# Nanobody variants against a FeoA-like protein

The surface covered by this nanobody combined exposed aromatic side chains on β-strands with neighbouring loops and charged helices. It belonged to a ferrous iron transporter FeoA-like domain-containing protein from Eubacteriales.

Target sequence: MVLPLSHIPPASDARIIWIASEPARREKLARQGFIPDEAVHCVCRSLRRRLFLFRVRGRLILLPRKLAGEIFAEIQR

Starting nanobody: EVQLLESGGGEVQPGGSLRLSCAASGFTISDYPMSWYRQAPGKQREWVSTIFGRNILLYAESVKGRFTISRDNAKNTLYLQMSSLRAEDTAVYYCAKDDYYRRSLGSDGDYYWGQGTLVTVKP

All structures and binding outcomes described here were computed, not measured. Residues are numbered sequentially along each chain, not by an antibody scheme.

In the starting model, side chains from all three binding loops (CDR1, CDR2 and CDR3) gathered around target Trp18, while the nanobody's Asp98 and Tyr37 made polar contacts with target Arg26. Each variant added one mutation to the current lead, meaning the best design so far, and was compared with it.

## 1. Tyr100Trp

Tyr100Trp, in CDR3, left predicted binding about the same as in the starting design. The tyrosine had touched target Trp18, Ile19, Arg26 and Pro36, and tryptophan kept all but Ile19. Nearby, binder Tyr111 gained packing and a hydrogen bond with target Arg26, which may have offset the loss. The starting design remained the current lead.

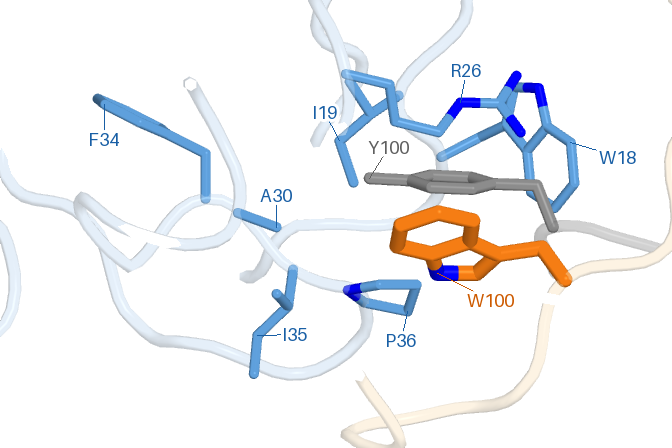
Tyr100Trp, with the old side chain in gray, the new one in orange, and target residues including Trp18, Ile19, Arg26 and Pro36 in blue. Here and below, any dashes link polar atoms that lie close in one sampled model; the text goes by what most predictions agree on, which may be fewer bonds.

## 2. Tyr111Phe

With Tyr111Phe in CDR3, the nanobody was predicted to bind far more tightly. Both rings rested on target Pro23, a nonpolar helix residue that may favor a partner without a hydroxyl.

The gain may also have come from shifts elsewhere. Binder Trp47, Tyr100 and Tyr101 picked up target Glu70, Pro23 and Ile19, respectively, while binder Thr50 lost target Trp18 and Tyr100 left target Trp18 and Pro36. This variant became the current lead.

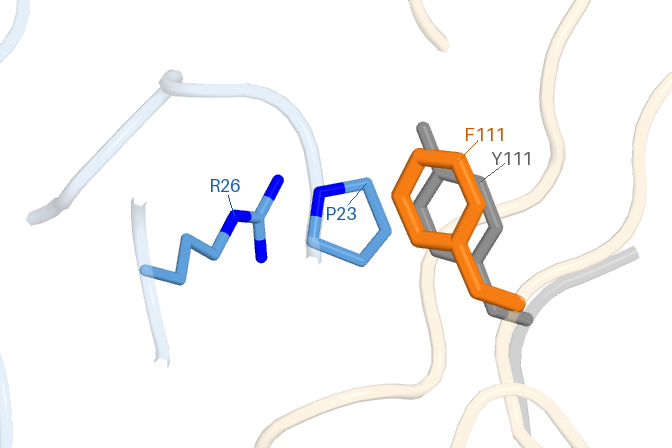
Tyr111Phe beside target Pro23 and Arg26.

## 3. Pro33Tyr

The CDR1 mutation Pro33Tyr made essentially no difference to predicted binding. Tyrosine lay against target Trp18 as proline had, although binder Phe52 lost its contact with that residue. One ring seemed able to stand in for another without adding anything, and proline was retained.

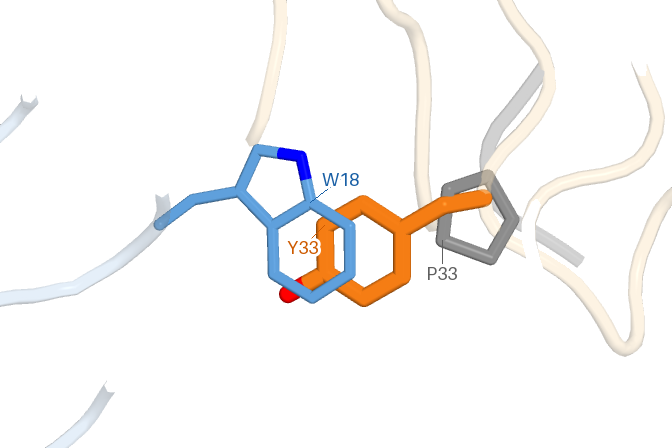
Pro33Tyr next to target Trp18.

## 4. Tyr100Trp

Made in the lead carrying Phe111, Tyr100Trp was predicted to weaken binding. The side chain kept target Arg26 but exchanged target Pro23 for Pro36. Its neighbour, binder Tyr101, lost target Ile19 and Arg26, and binder Trp47 lost target Glu70. The larger ring may have unsettled this arrangement of CDR3, and it was not kept.

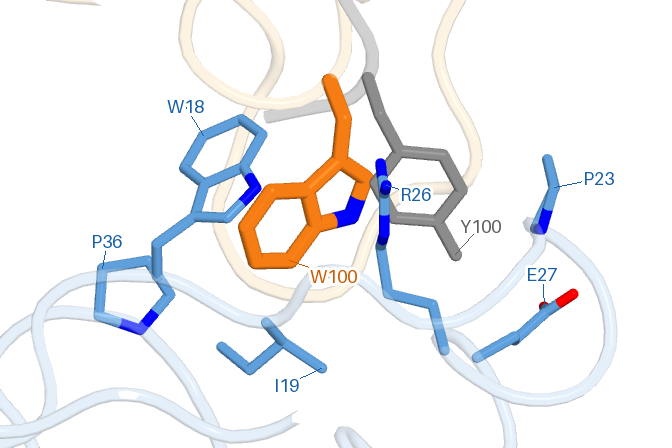
Tyr100Trp among target Trp18, Ile19, Pro23, Arg26, Glu27 and Pro36.

## 5. Pro33Met

Predicted binding was much weaker with Pro33Met. Methionine still reached target Trp18, but binder Asp98 no longer did, and the salt bridge from binder Glu61 to target Arg65 disappeared. Since tyrosine had been tolerated here, a flexible chain may support the packing around the target's indole ring less well than a rigid ring does. The lead was unchanged.

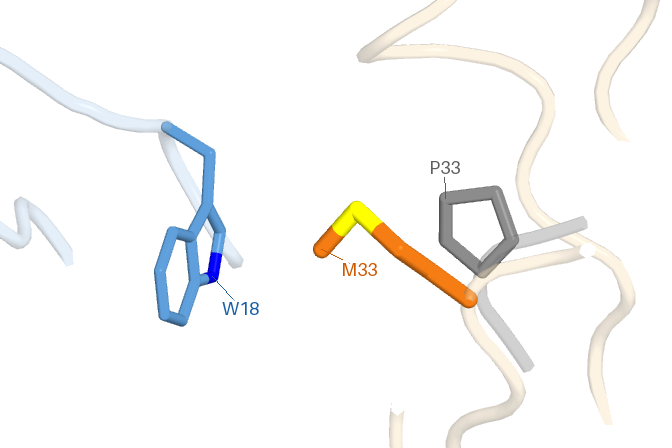
Pro33Met with target Trp18.

## 6. Tyr101Met

The CDR3 variant Tyr101Met was predicted to bind far more weakly. Tyrosine had spanned target Trp18, Ile19, Arg26 and Pro36, whereas methionine found no consistent partner. Binder Tyr100 moved from target Pro23 to Trp18 and Pro36, without making up the difference. This patch probably needs a broad, flat side chain, and Tyr101 stayed.

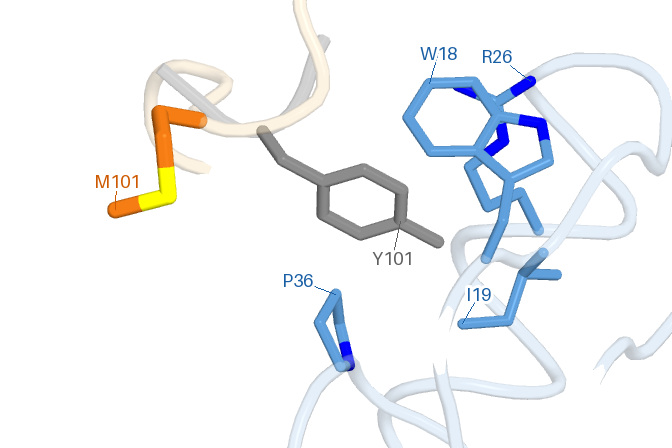
Tyr101Met with target Trp18, Ile19, Arg26 and Pro36.

## 7. Asp98Glu

Asp98Glu, in CDR3, was predicted to weaken binding greatly and was set aside. Aspartate had sat against target Trp18 while forming a salt bridge with target Arg26. The variant could not be placed reliably on the target, so its contacts were unknown. Glutamate keeps the charge but is one methylene longer, which tentatively suggested a strict limit on length.

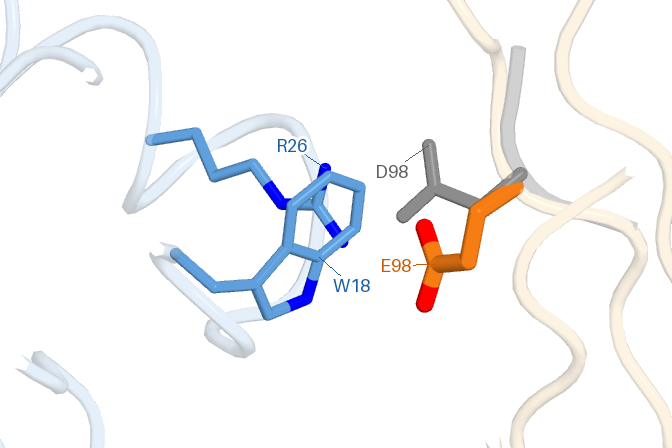
Asp98Glu near target Trp18 and Arg26, with the variant superimposed on the earlier design's pose.

## 8. Leu58Val

Leu58Val, in CDR2, gave weaker predicted binding. Leucine had bridged the target's strand residues Trp18 and Phe72, but valine reached only Phe72. Binder Thr50 regained target Trp18, and binder Tyr100 lost target Pro23. Leucine was kept, its extra length apparently being useful for covering both aromatic rings.

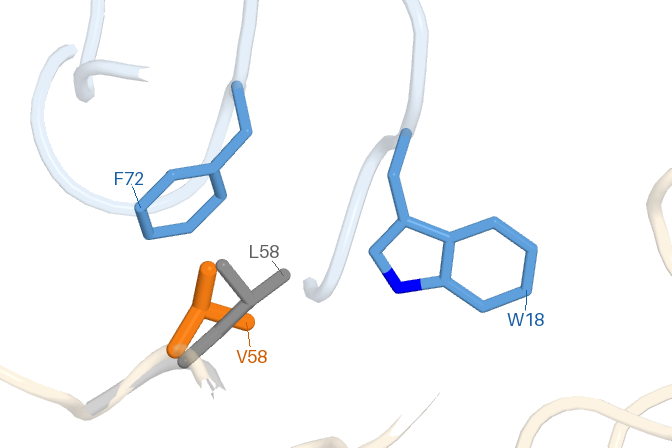
Leu58Val alongside target Trp18 and Phe72.

## 9. Tyr59Glu

A nanobody carrying Tyr59Glu in CDR2 was predicted to bind more weakly than the current lead. Either side chain only grazed target Phe72, and the one contact lost was between binder Tyr100 and target Pro23. The contacts did not clearly explain the result. The mutation was dropped.

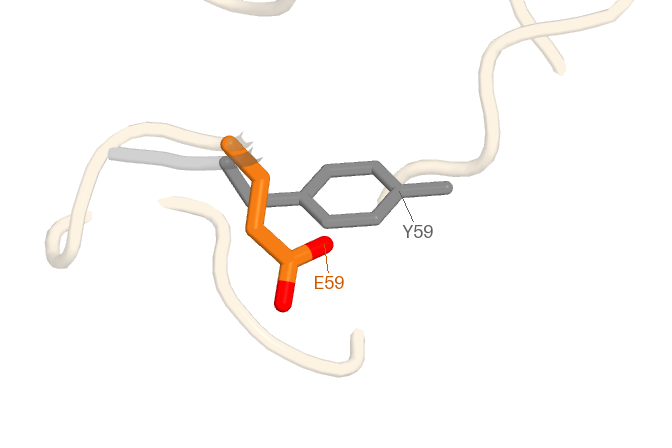
Tyr59Glu, with no target residue near enough to be drawn.

## 10. Gly106Ser

The CDR3 mutation Gly106Ser was predicted to weaken binding. Glycine had brushed target Glu27, while serine held no lasting contact. Binder Trp47, Tyr100 and Tyr101 lost target Glu70, Pro23 and Ile19, respectively. In exchange, binder Thr50 met target Trp18, and Tyr100 met target Trp18 and Ile19. Glycine, which was retained, may permit a loop shape that serine disfavors.

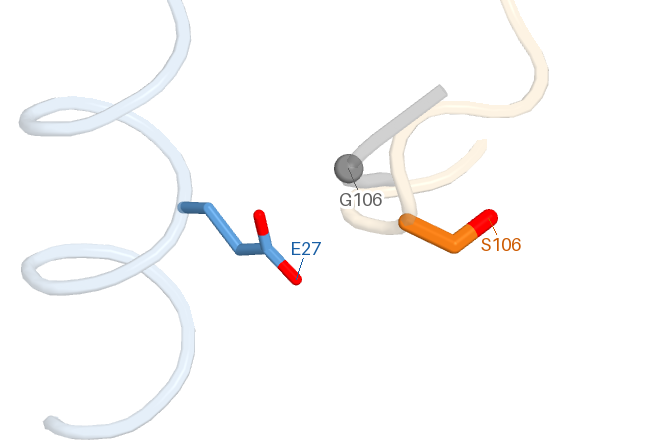
Gly106Ser near target Glu27.

## 11. Leu105Gly

Predicted binding was about the same after Leu105Gly in CDR3. Leucine had made only glancing contact with target Ile35, and glycine made no persistent contact. Removing the whole side chain at no clear cost suggested that it had contributed little. The current lead kept its leucine.

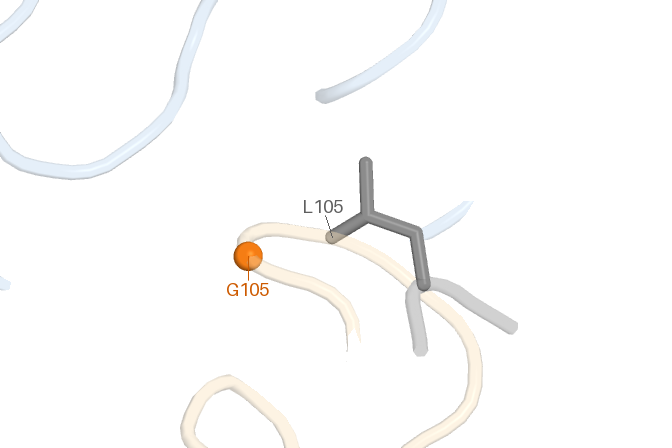
Leu105Gly, with the old binder overlaid on the new pose and no target residue close enough to show.

## 12. Pro33Gly

With Pro33Gly, predicted binding was weaker. Proline's packing against target Trp18 dwindled to a slight touch. The salt bridge from binder Glu61 to target Arg65 was lost, binder Tyr100 traded target Pro23 for Ile19 and Pro36, and binder Tyr101 lost target Ile19, although binder Thr50 gained target Trp18. Together with the tyrosine and methionine variants, this pointed to a preference for a ring here, and proline stayed.

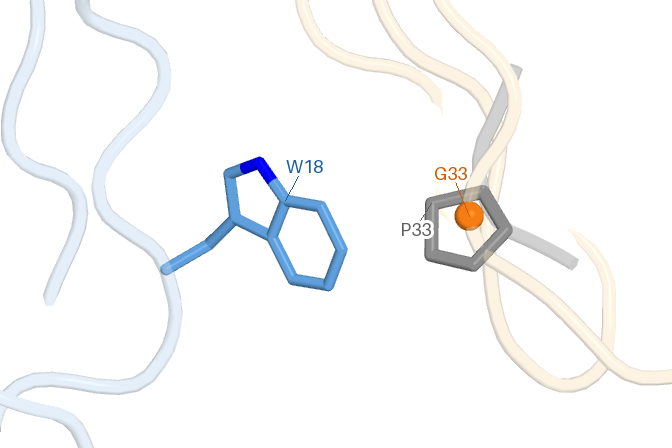
Pro33Gly beside target Trp18.

## 13. Phe52Pro

Phe52Pro, in CDR2, was predicted to strengthen binding. Proline preserved the contact that phenylalanine had made with target Trp18, and binder Thr50 joined it there. The compact ring may have left more room around the indole or stiffened the loop in a useful shape. The variant, now carrying Pro52 and Phe111, became the current lead.

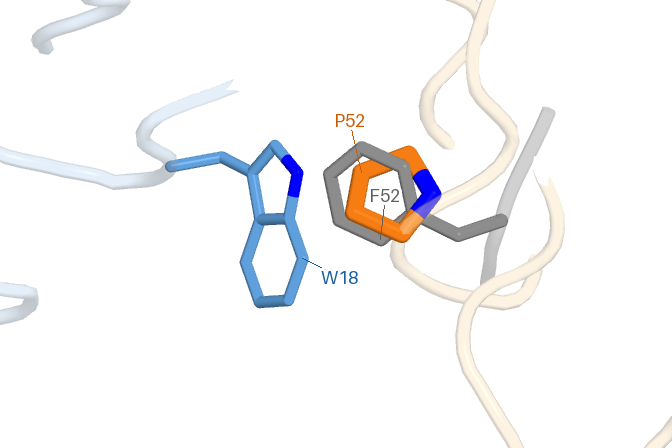
Phe52Pro next to target Trp18.

## 14. Tyr100Trp

On the background of Pro52 and Phe111, the Tyr100Trp variant was predicted to bind much more weakly. Tyrosine had contacted target Pro23 and Arg26 and hydrogen-bonded to the backbone of target Glu27. Tryptophan lay along target Arg26, Glu27 and Ala30 without that bond, and binder Glu61 lost its salt bridge to target Arg65.

The mutation was again discarded. It had been neutral in the starting design, so its cost seemed to depend on the role tyrosine had taken on in each lead.

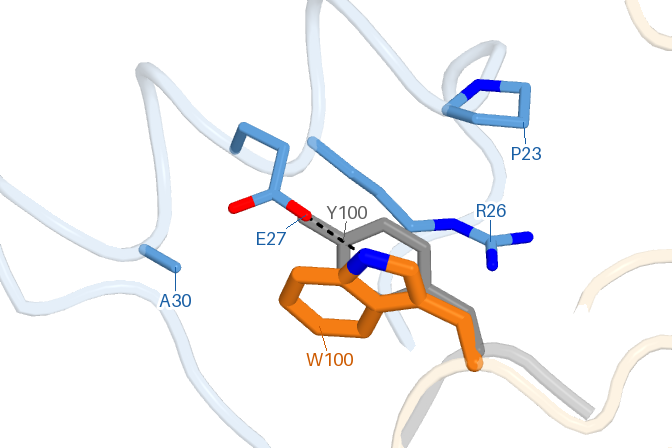
Tyr100Trp with target Pro23, Arg26, Glu27 and Ala30.

## 15. Tyr101Trp

Tyr101Trp gave stronger predicted binding. Tryptophan kept tyrosine's contacts with target Trp18, Ile19, Arg26 and Pro36, extended to target Ala30 and Ile35, and hydrogen-bonded to the backbone of Ile19. An indole offers a wider face and an NH donor, which apparently outweighed binder Tyr100 losing target Pro23 and its bond to the target Glu27 backbone. Trp101 joined Pro52 and Phe111 in the current lead.

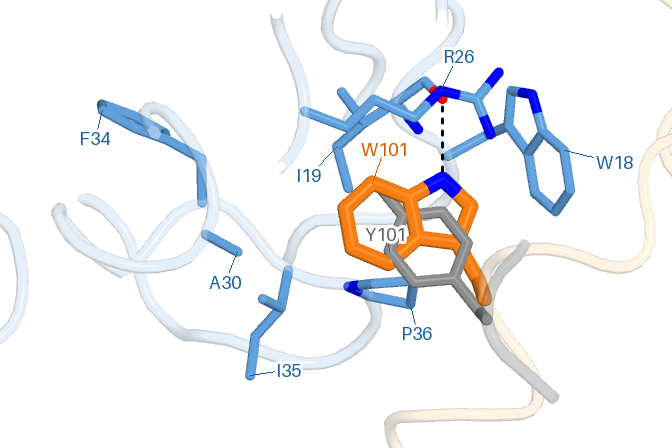
Tyr101Trp among target residues including Trp18, Ile19, Arg26, Ala30, Ile35 and Pro36.

## 16. Asp98Leu

Predicted binding became far weaker with Asp98Leu. Leucine still touched target Trp18 but could not replace the salt bridge to target Arg26. Binder Tyr100 also lost that arginine, and binder Trp101 lost its hydrogen bond to target Ile19. With glutamate and leucine both faring poorly, the site appeared to need negative charge and a short side chain together. Aspartate was kept.

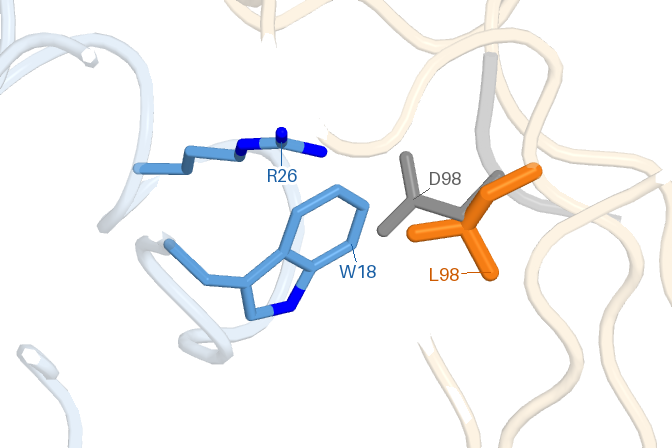
Asp98Leu beside target Trp18 and Arg26.

## 17. Phe111Leu

The Phe111Leu variant was predicted to bind more weakly. Leucine still met target Pro23, while binder Tyr100 regained its bond to the target Glu27 backbone and binder Leu105 gained target Ile35. These contacts did not account for the decline, though a flat aromatic face may fit against proline better than a branched chain. Phe111 remained.

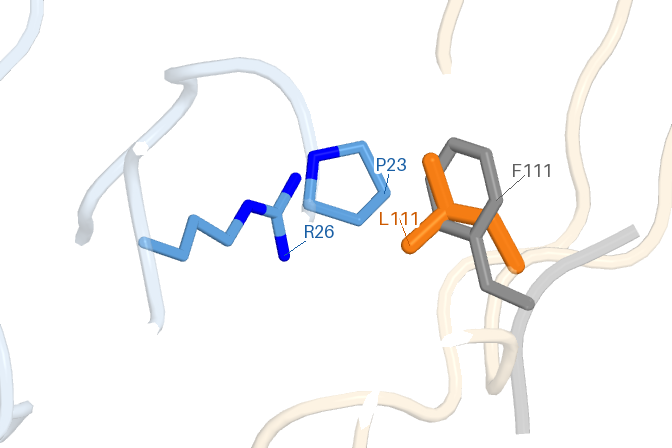
Phe111Leu with target Pro23 and Arg26.

## 18. Tyr100Asp

Tyr100Asp was predicted to weaken binding sharply and was not adopted. Tyrosine had leaned on target Arg26 and hydrogen-bonded to target Glu27, whereas aspartate made no stable contact. The binder's framework also lost the salt bridges from Glu46 and Glu61 to target Lys66 and Arg65, and the contact from Trp47 to target Glu70. Aspartate was perhaps too short, or was repelled by target Glu27.

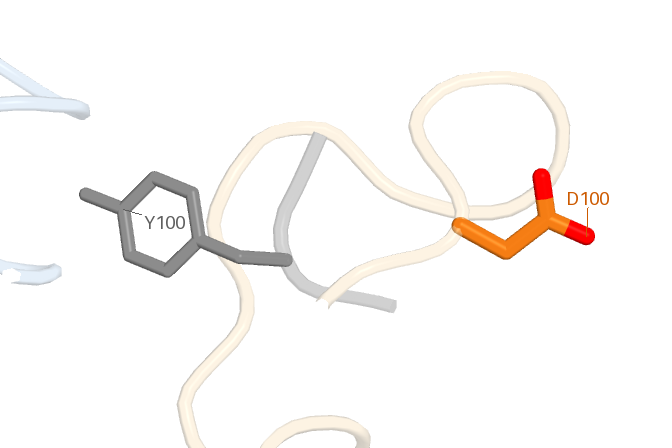
Tyr100Asp, with the old binder superimposed on the new pose and no target residue within drawing range.

## The final design

The best design combined Phe52Pro, Tyr101Trp and Tyr111Phe. It was predicted to bind far more tightly than the starting nanobody, and its interface was modelled with confidence.

Final sequence: EVQLLESGGGEVQPGGSLRLSCAASGFTISDYPMSWYRQAPGKQREWVSTIPGRNILLYAESVKGRFTISRDNAKNTLYLQMSSLRAEDTAVYYCAKDDYWRRSLGSDGDFYWGQGTLVTVKP

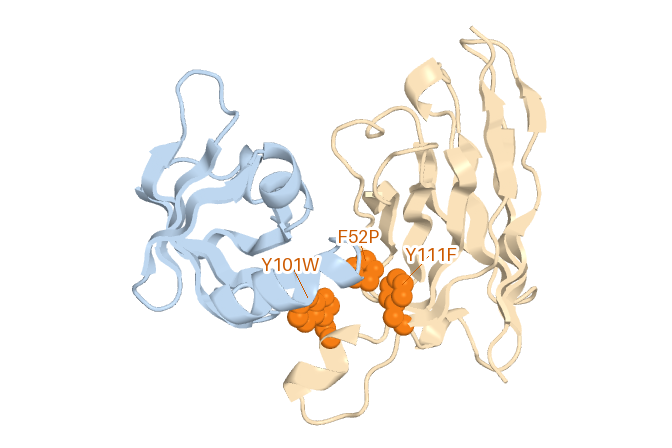
The whole final complex, with the target in pale blue, the binder in pale orange, and the side chains that differ from the start as orange spheres.

## What this target wants from a binder

The predictions favored an interface built around target Trp18 and Arg26. Binder Asp98 engaged both with a short acidic side chain. Position 101 did best with tryptophan, which covered both residues and the adjacent nonpolar patch while bonding to the target backbone. Tyrosine suited position 100, offering a ring for target Arg26 and a hydrogen bond to target Glu27.

Around target Trp18, the models favored a ring at binder position 33, proline over phenylalanine at 52, and a leucine at 58 that also reached target Phe72. Against target Pro23, phenylalanine at binder position 111 did better than tyrosine or leucine. The framework added packing through Trp47 and Trp113, hydrogen bonds through Tyr37 and Gln44, and salt bridges through Glu46 and Glu61, although none of these was varied.

The predictions argued against lengthening or neutralizing binder Asp98, and against methionine at 33 or 101, glycine at 33, valine at 58, and tryptophan or aspartate at 100. Sparse contact did not guarantee freedom to mutate: the side chain of binder Leu105 appeared dispensable, but Tyr59Glu and Gly106Ser both weakened predicted binding.